Shaping a nanobody against a VapC family toxin

The surface that the nanobody covered on its target, a type II toxin-antitoxin system VapC family toxin from an unclassified Sphingomonas, was built mostly from helices, with a hydrophobic middle and a polar, charged rim. All structures and binding outcomes described here were predicted by computer, and none came from an experiment.

Target sequence: MIVVDASLAVKWFLTEPDSNLALDLLERAEPDLCGPHFLGQEVCRALVAAANARRVEAVTARSAIRVWLARIESGQMPLHPVDWRMVQRATNIAIDLGHPLADCIYLALAIELDCELATCDAKFQAKASAVYPRVRLLSDFN

Starting nanobody, numbered sequentially along the chain like the target: QVQLQESGGGLVQAGGSLRLSCAASGNSRSRIFMGWYRQAPGKEREFVAAIQLKGPTDYADSVKGRFTISRDNAKNTVYLQMNSLKPEDTAVYYCASRFFHYWGQGTQVTVSS

The target's Trp12, Phe13, Leu23, Leu26 and Val67 formed the hydrophobic patch, bordered by acidic Asp24 and Glu27 and basic Arg66 and Arg71. The binder's CDR1 lay by the acidic pair, CDR3 reached onto the patch, and CDR2 extended toward the target's Ser74 and Gln76. Each trial altered the best design so far, and its replacements were carried forward only if the prediction improved.

1. Phe100→Arg replaced a CDR3 ring that only grazed the target's Glu57 and Thr60. Carrying it, the binder was predicted to form a far weaker interaction than the starting design. The arginine lay against target Val59 and Thr60, but in the binder's framework Tyr37 lost its packing and Arg45 its salt bridge to target Glu57. The long, charged side chain may have disturbed these neighbours.

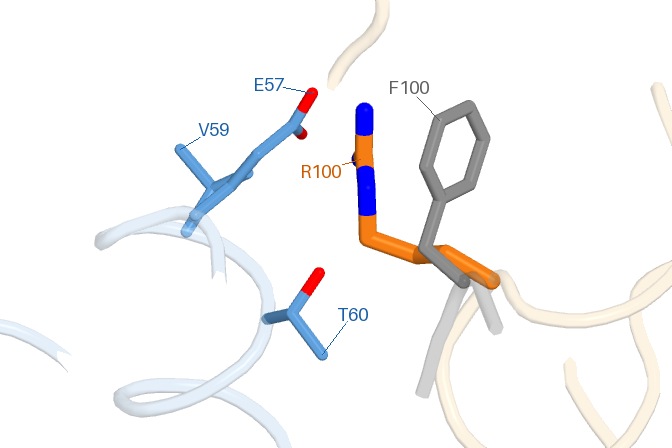
Phe100→Arg beside target Glu57, Val59 and Thr60, with the old side chain gray, the new one orange and the target's residues blue. The close-ups each come from a single predicted structure, whose polar contacts are dashed; a bond that most other predictions lack is treated as absent in the text.

2. Phe99→Ala changed the adjacent CDR3 residue, which rested against the target's Phe13, Thr60, Ser63, Ala64 and Val67 and hydrogen-bonded to Thr60 through its backbone. Against the target, this form performed worse in the prediction than the starting design. Alanine reached only Phe13, probably because a methyl group cannot bury the surface that a ring covers.

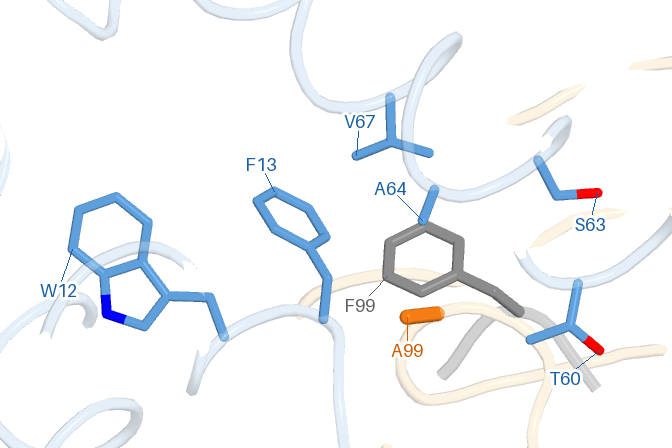
Phe99→Ala among target Phe13, Thr60, Ser63, Ala64 and Val67.

3. Arg29→Asn/Pro56→Val/Phe99→Tyr altered every CDR. Binder Arg29 had touched target Asn20 and Leu23 and paired with Asp24, while binder Pro56 lay on target Ala70 and Ser74, and Phe99 on the hydrophobic patch. Following these replacements, the modelled complex was about equally stable, so they were not kept. The binder shifted, bringing Asn29 to target Glu27, Val56 to target Gln76, and Tyr99 onto target Trp12, Phe13, Leu23, Leu26 and Val67. Tyrosine plausibly preserved the aromatic packing, although gains and losses could have cancelled.

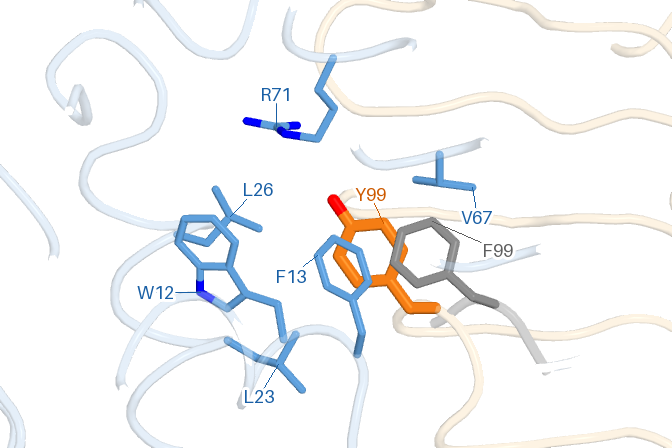
Phe99→Tyr near target Trp12, Phe13, Leu23, Leu26 and Val67, with the old binder laid onto the new pose.

4. Ser28→Ile/Arg29→Tyr/His101→Asp changed the CDR1 partners of target Glu27 and Asp24, along with a CDR3 histidine that lightly brushed the target around Phe13, Thr15 and Thr60. This variant was expected to bind far less tightly than the starting design. It could not be placed reliably on the target, so no new contacts could be read. Removing polar partners of the acidic rim may have contributed, but no single replacement could be blamed.

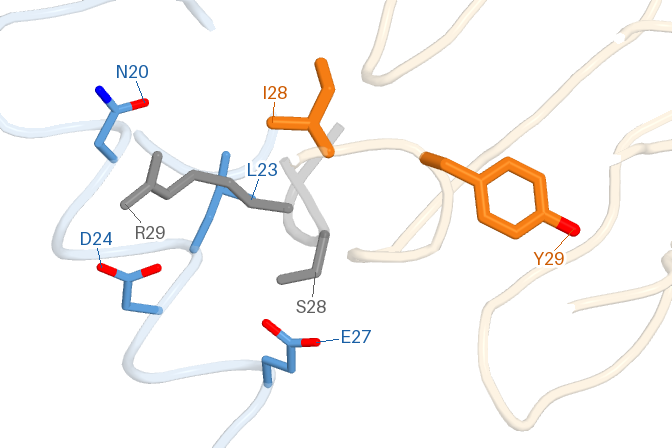
Ser28→Ile/Arg29→Tyr near target Asn20, Leu23, Asp24 and Glu27, with the variant laid onto the earlier design's pose.

5. Tyr59→Trp enlarged a CDR2 residue whose backbone hydrogen-bonded to the target's Arg66. Here the prediction was that the variant bound about the same, and tyrosine stayed. Tryptophan made the same bond, probably because a main-chain contact depends little on which ring is attached.

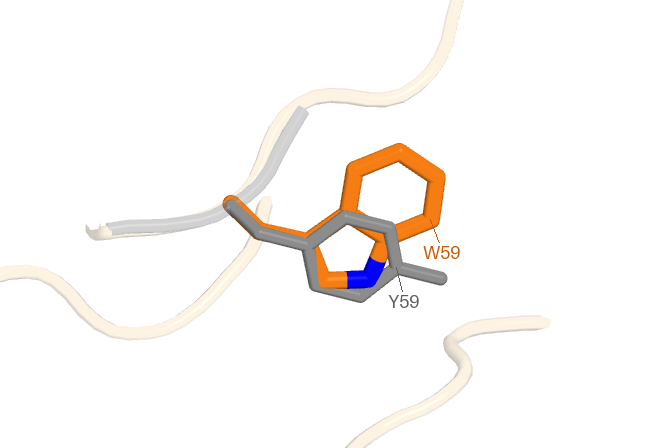
Tyr59→Trp, with no target residue close enough to be drawn.

6. Phe99→Asn put a small amide in place of the ring that spanned target Phe13 and Val67. With it, the binder formed a weaker predicted interaction than the starting design. Asparagine touched only target Ser63 and Ala64. Binder His101 gained a hydrogen bond to the backbone of target Phe13, which apparently did not repay the lost hydrophobic packing.

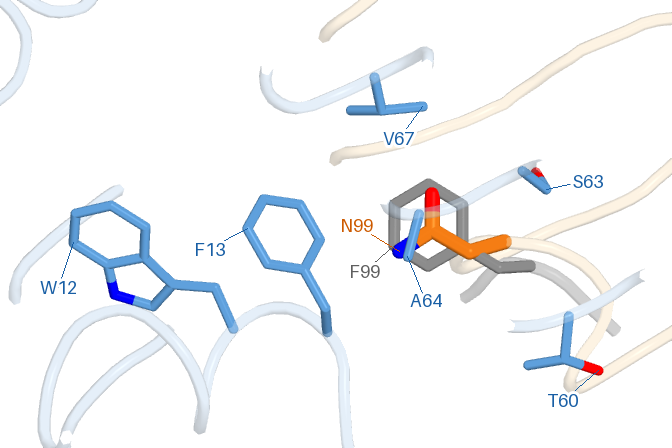
Phe99→Asn among target Phe13, Ser63, Ala64 and Val67.

7. Phe99→Ile exchanged the same ring on the hydrophobic patch for a branched aliphatic side chain. Against the target, this form was computed to perform far worse than the starting design. Isoleucine still touched target Phe13, Ser63, Ala64 and Val67, but not Thr60, and binder Arg98 lost hydrogen bonds to target Trp12 and Thr15. Shape therefore seemed to matter as well as hydrophobicity, though the contacts did not explain why isoleucine cost more than alanine.

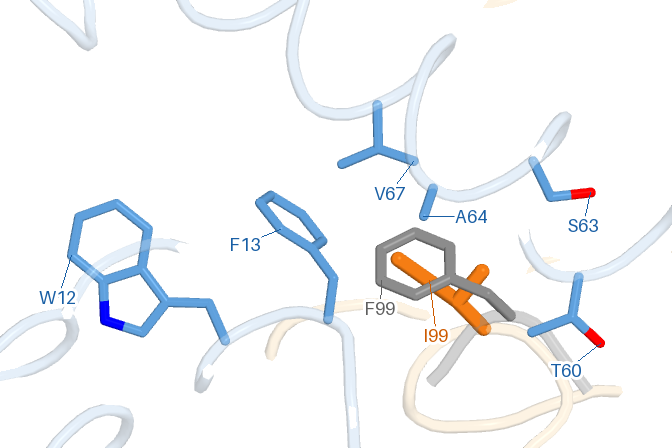
Phe99→Ile among target Trp12, Phe13, Thr60, Ser63, Ala64 and Val67.

8. Phe33→Met/Gly55→Glu/Arg98→Trp replaced a CDR1 ring lying on target Phe13, Leu26 and Val67, a CDR2 glycine close to target Gln76, and a CDR3 arginine bonded to target Thr15 and the backbone of Lys11, Trp12 and Leu14. Afterward, the complex was predicted to be far less stable. Glu55 made a backbone bond to target Gln76, but Met33 kept only target Val67, and Trp98 scarcely reached the surface. Tryptophan cannot reproduce arginine's fan of hydrogen bonds, which may account for part of the loss.

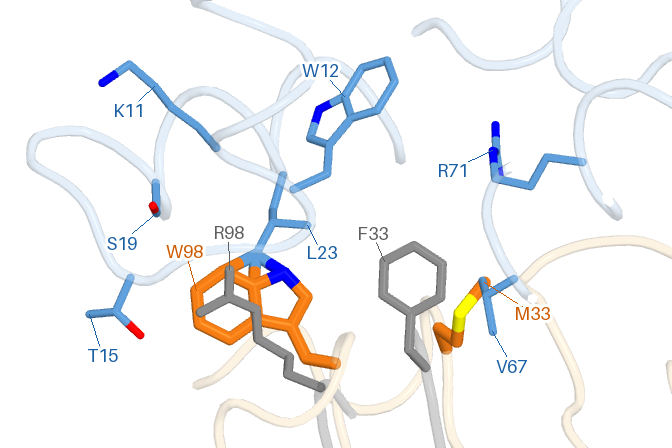
Phe33→Met/Arg98→Trp near target Lys11, Trp12, Thr15, Leu23 and Val67.

9. Pro56→Thr/Arg98→Gln/Phe99→Ser changed the proline on target Ala70 and Ser74, together with the CDR3 pair that held the region around target Trp12 and Phe13. Taken as a whole, the variant was expected to bind less tightly than the starting design. All the new residues made only marginal contact, suggesting that the shorter CDR3 side chains no longer filled the site.

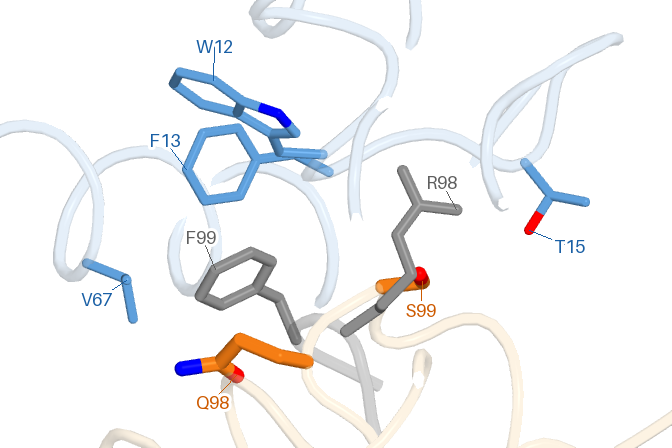
Arg98→Gln/Phe99→Ser near target Trp12, Phe13, Thr15 and Val67, with the old binder laid onto the new pose.

10. Arg29→His/Gln52→Leu/His101→Asp replaced the salt-bridge partner of target Asp24, a CDR2 glutamine that touched target Val67 and hydrogen-bonded to Arg71, and the lightly engaged CDR3 histidine. The computed verdict was far worse binding than the starting design's. No dependable arrangement of the complex emerged. Leucine's side chain cannot hydrogen-bond and histidine is mostly uncharged, so lost polar pairing was a possible cause. Asp101 was shared with trial 4, but neither trial isolated it.

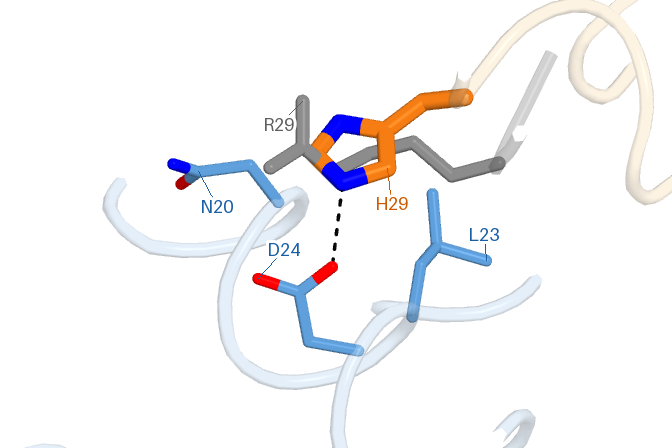
Arg29→His beside target Asn20, Leu23 and Asp24.

11. Phe33→Leu changed only the CDR1 ring that lay against target Phe13, Leu26 and Val67. Carrying leucine, the binder formed a weaker modelled interaction than the starting design. Like methionine earlier, leucine retained only Val67, and binder Arg29 and Arg98 also lost contacts. A broad ring seemed better able to span this part of the patch.

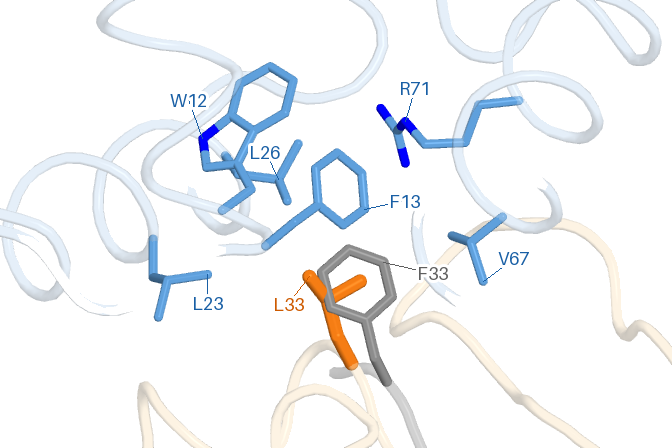
Phe33→Leu near target Phe13, Leu26 and Val67.

12. Phe33→Thr/Lys54→Arg/Phe99→Arg replaced both rings on the hydrophobic patch and a CDR2 lysine whose backbone bonded to target Gln76. This form was predicted to perform far worse against the target than the starting design. Its position was too uncertain to assign contacts. A small polar group and a charged one would likely cover a nonpolar surface poorly, in keeping with the single replacements of those rings.

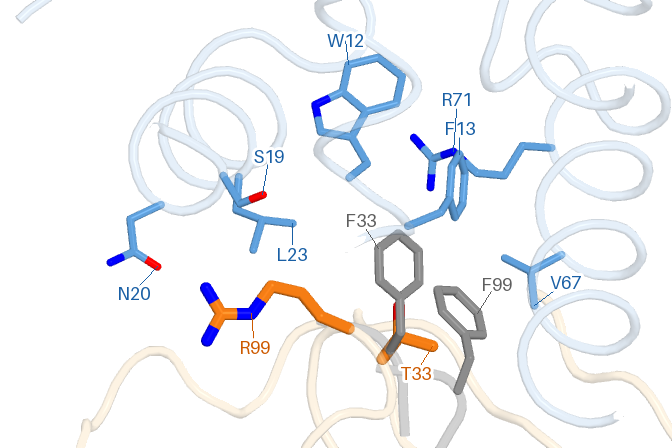
Phe33→Thr/Phe99→Arg near target Trp12, Phe13, Leu23 and Val67, with the variant laid onto the earlier design's pose.

13. Phe99→Ser, this time alone, put a small hydroxyl side chain where the ring had met target Phe13 and the helix bearing Val67. Following the replacement, the modelled complex was less stable than the starting one. Serine touched Phe13 and hydrogen-bonded to the backbone of target Trp12 and Phe13, while binder Arg98 lost its bonds to target Lys11 and Trp12. The new polar contacts apparently could not substitute for a buried ring.

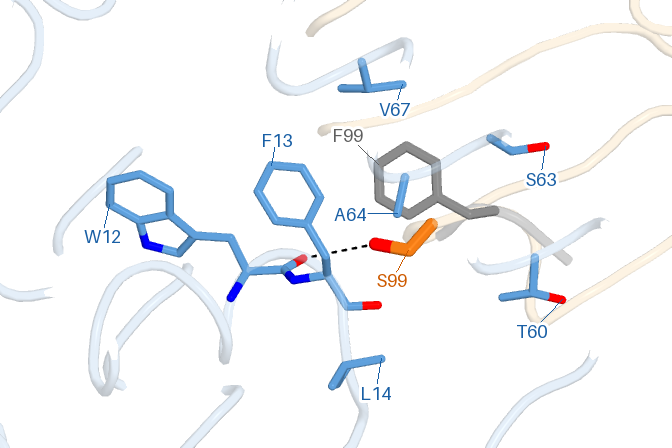
Phe99→Ser among target Trp12, Phe13, Leu14 and Val67.

14. Gln52→Lys put a positive charge on the CDR2 residue that touched target Val67 and hydrogen-bonded to Arg71. Taken alone, it was expected to make binding less tight than in the starting design. Lysine found no lasting partner, and the binder shifted, drawing its Arg29 away from target Asn20 and Leu23. Repulsion from target Arg71 was a plausible cause.

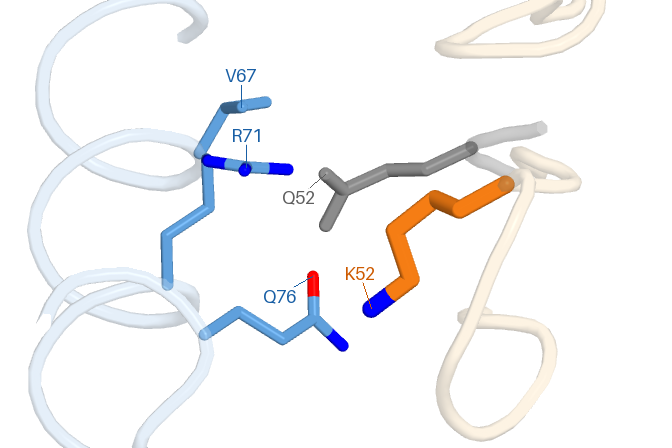
Gln52→Lys near target Val67, Arg71 and Gln76.

15. Gly55→Ser added a small side chain where CDR2 had only skimmed target Gln76. The prediction here was better binding, and the variant became the best design so far. Serine hydrogen-bonded to target Ser74 and Gln76. The binder shifted, so that its Leu53 backbone bonded to target Gln76 and its Ser30 and Ile32 met target Glu27, while its Arg29 left target Asn20 and Leu23. The hydroxyl probably gave the loop a hold on this polar edge that glycine could not offer.

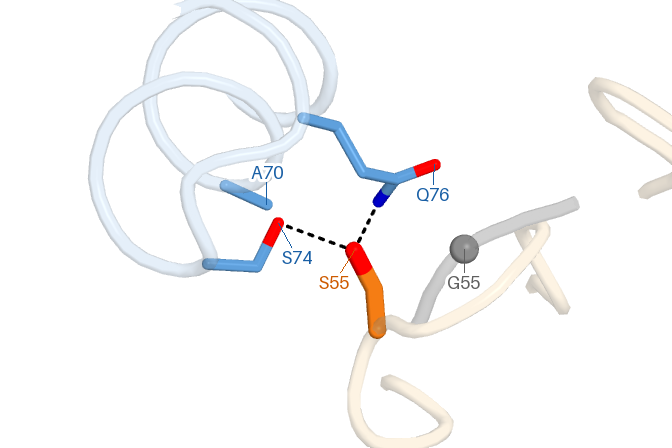
Gly55→Ser beside target Ala70, Ser74 and Gln76.

16. Leu53→Gly/Lys54→Ser/Ser55→Thr rewrote a CDR2 stretch in which each residue contacted target Gln76, and Ser55 also target Ser74. Carrying these replacements, the binder formed a stronger predicted interaction than the Ser55 design, and all were kept. Thr55 retained the hydrogen bonds, added a backbone bond to Gln76 and nestled against target Ala70 and Ser74. Ser54 bonded to Gln76 through its backbone, while Gly53 hardly touched it. Elsewhere, the binder's Arg31 and Ile32 gained backbone bonds to target Glu27 and Arg71, respectively, and its Arg45 paired again with target Glu57. Threonine's extra methyl group and glycine's flexibility may both have helped, but their effects were not separated.

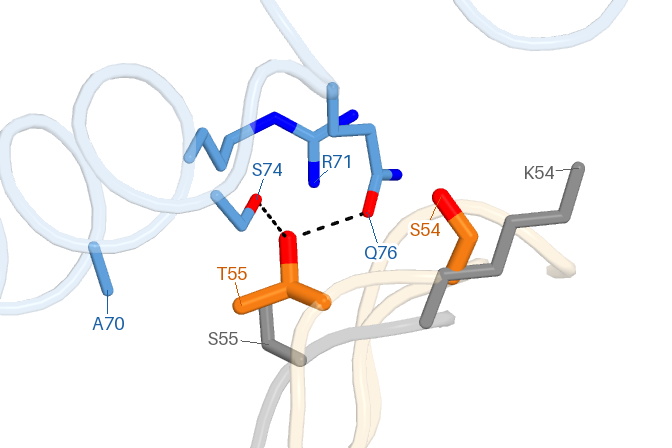
Lys54→Ser/Ser55→Thr beside target Ala70, Arg71, Ser74 and Gln76.

17. Arg29→Tyr/Ile32→Tyr/Pro56→Thr replaced an arginine and a proline now only brushing target Glu27 and Ser74, and an isoleucine set against target Leu26 and Glu27 with its backbone bonded to Arg71. Against the target, this form was computed to perform far worse than the best design so far. Tyr29 reached target Asn20 and Leu23, Tyr32 hydrogen-bonded to target Glu30 and Arg71, and Thr56 to target Gln76. However, binder Arg31 and Ser54 lost their backbone bonds, and Thr55 left target Ala70. The new contacts may have come at the price of a close fit in both loops.

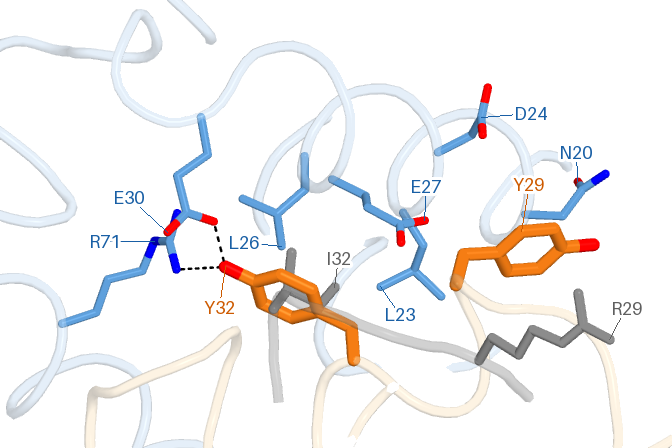
Arg29→Tyr/Ile32→Tyr near target Asn20, Leu23, Leu26, Glu27, Glu30 and Arg71.

18. Ile32→Phe/Phe33→Leu/Gln52→Arg changed that same isoleucine, the ring on target Val67, and the glutamine now bonded to target Val67, Arg71 and Gln76. Following these replacements, the complex was predicted to be far less stable than with the best design so far. Arg52 formed a salt bridge with target Glu30 instead, Phe32 touched target Glu27, and Leu33 moved to target Leu26 and Glu27. Binder Ser30 and Arg31 lost their bonds to Glu27. As with lysine, a positive residue at position 52 may have been pushed away from Arg71, though the other replacements could share the blame.

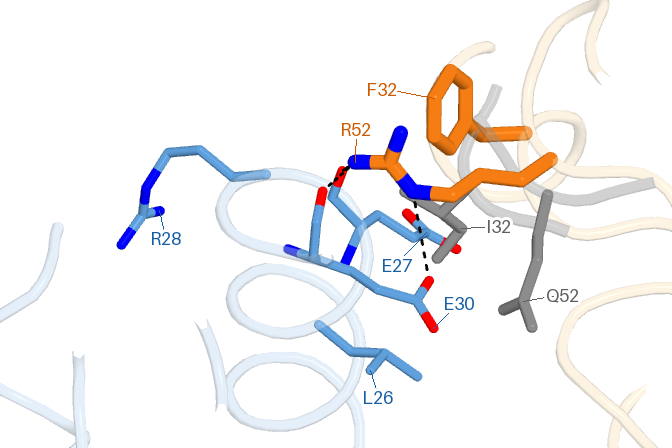
Ile32→Phe/Gln52→Arg near target Leu26, Glu27, Arg28 and Glu30, with the old binder laid onto the new pose.

The best design overall came from trial 16 and differed from the start by Leu53→Gly/Lys54→Ser/Gly55→Thr. It was predicted to bind far better than the starting nanobody, with a confidently modelled interface.

Final sequence: QVQLQESGGGLVQAGGSLRLSCAASGNSRSRIFMGWYRQAPGKEREFVAAIQGSTPTDYADSVKGRFTISRDNAKNTVYLQMNSLKPEDTAVYYCASRFFHYWGQGTQVTVSS

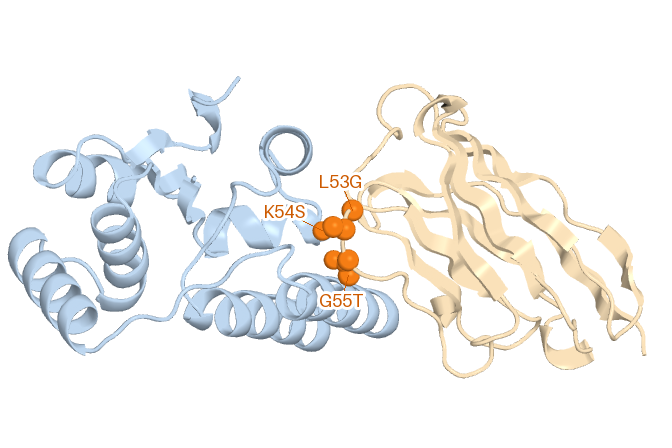
The whole final complex, with the target pale blue, the binder pale orange and the side chains that differ from the start as orange spheres.

On this target, the predictions favored aromatic rings at binder positions 33 and 99 over the hydrophobic patch. In the final design, Phe33 rested on target Val67, and Phe99 covered target Trp12, Phe13, Leu23, Leu26, Val67 and Arg71. Tyrosine was tolerated at 99 in one combination, whereas small, aliphatic or charged residues there always accompanied weaker predicted binding.

At the rim, they favored matched polar groups. The clearest gain came from a small hydroxyl side chain at binder position 55, facing target Ser74 and Gln76, and the best version was threonine preceded by Gly53 and Ser54. The binder's neutral Gln52 suited target Arg71, its Arg98 ended up paired with target Asp24 and Glu27, and its Phe47 and Asp58 held target Arg66 at both start and finish. The predictions argued against a positive charge at binder position 52 or 100, against giving up either central ring, and, less certainly because those replacements came in groups, against removing Arg98, adding bulky rings to CDR1 or placing aspartate at 101.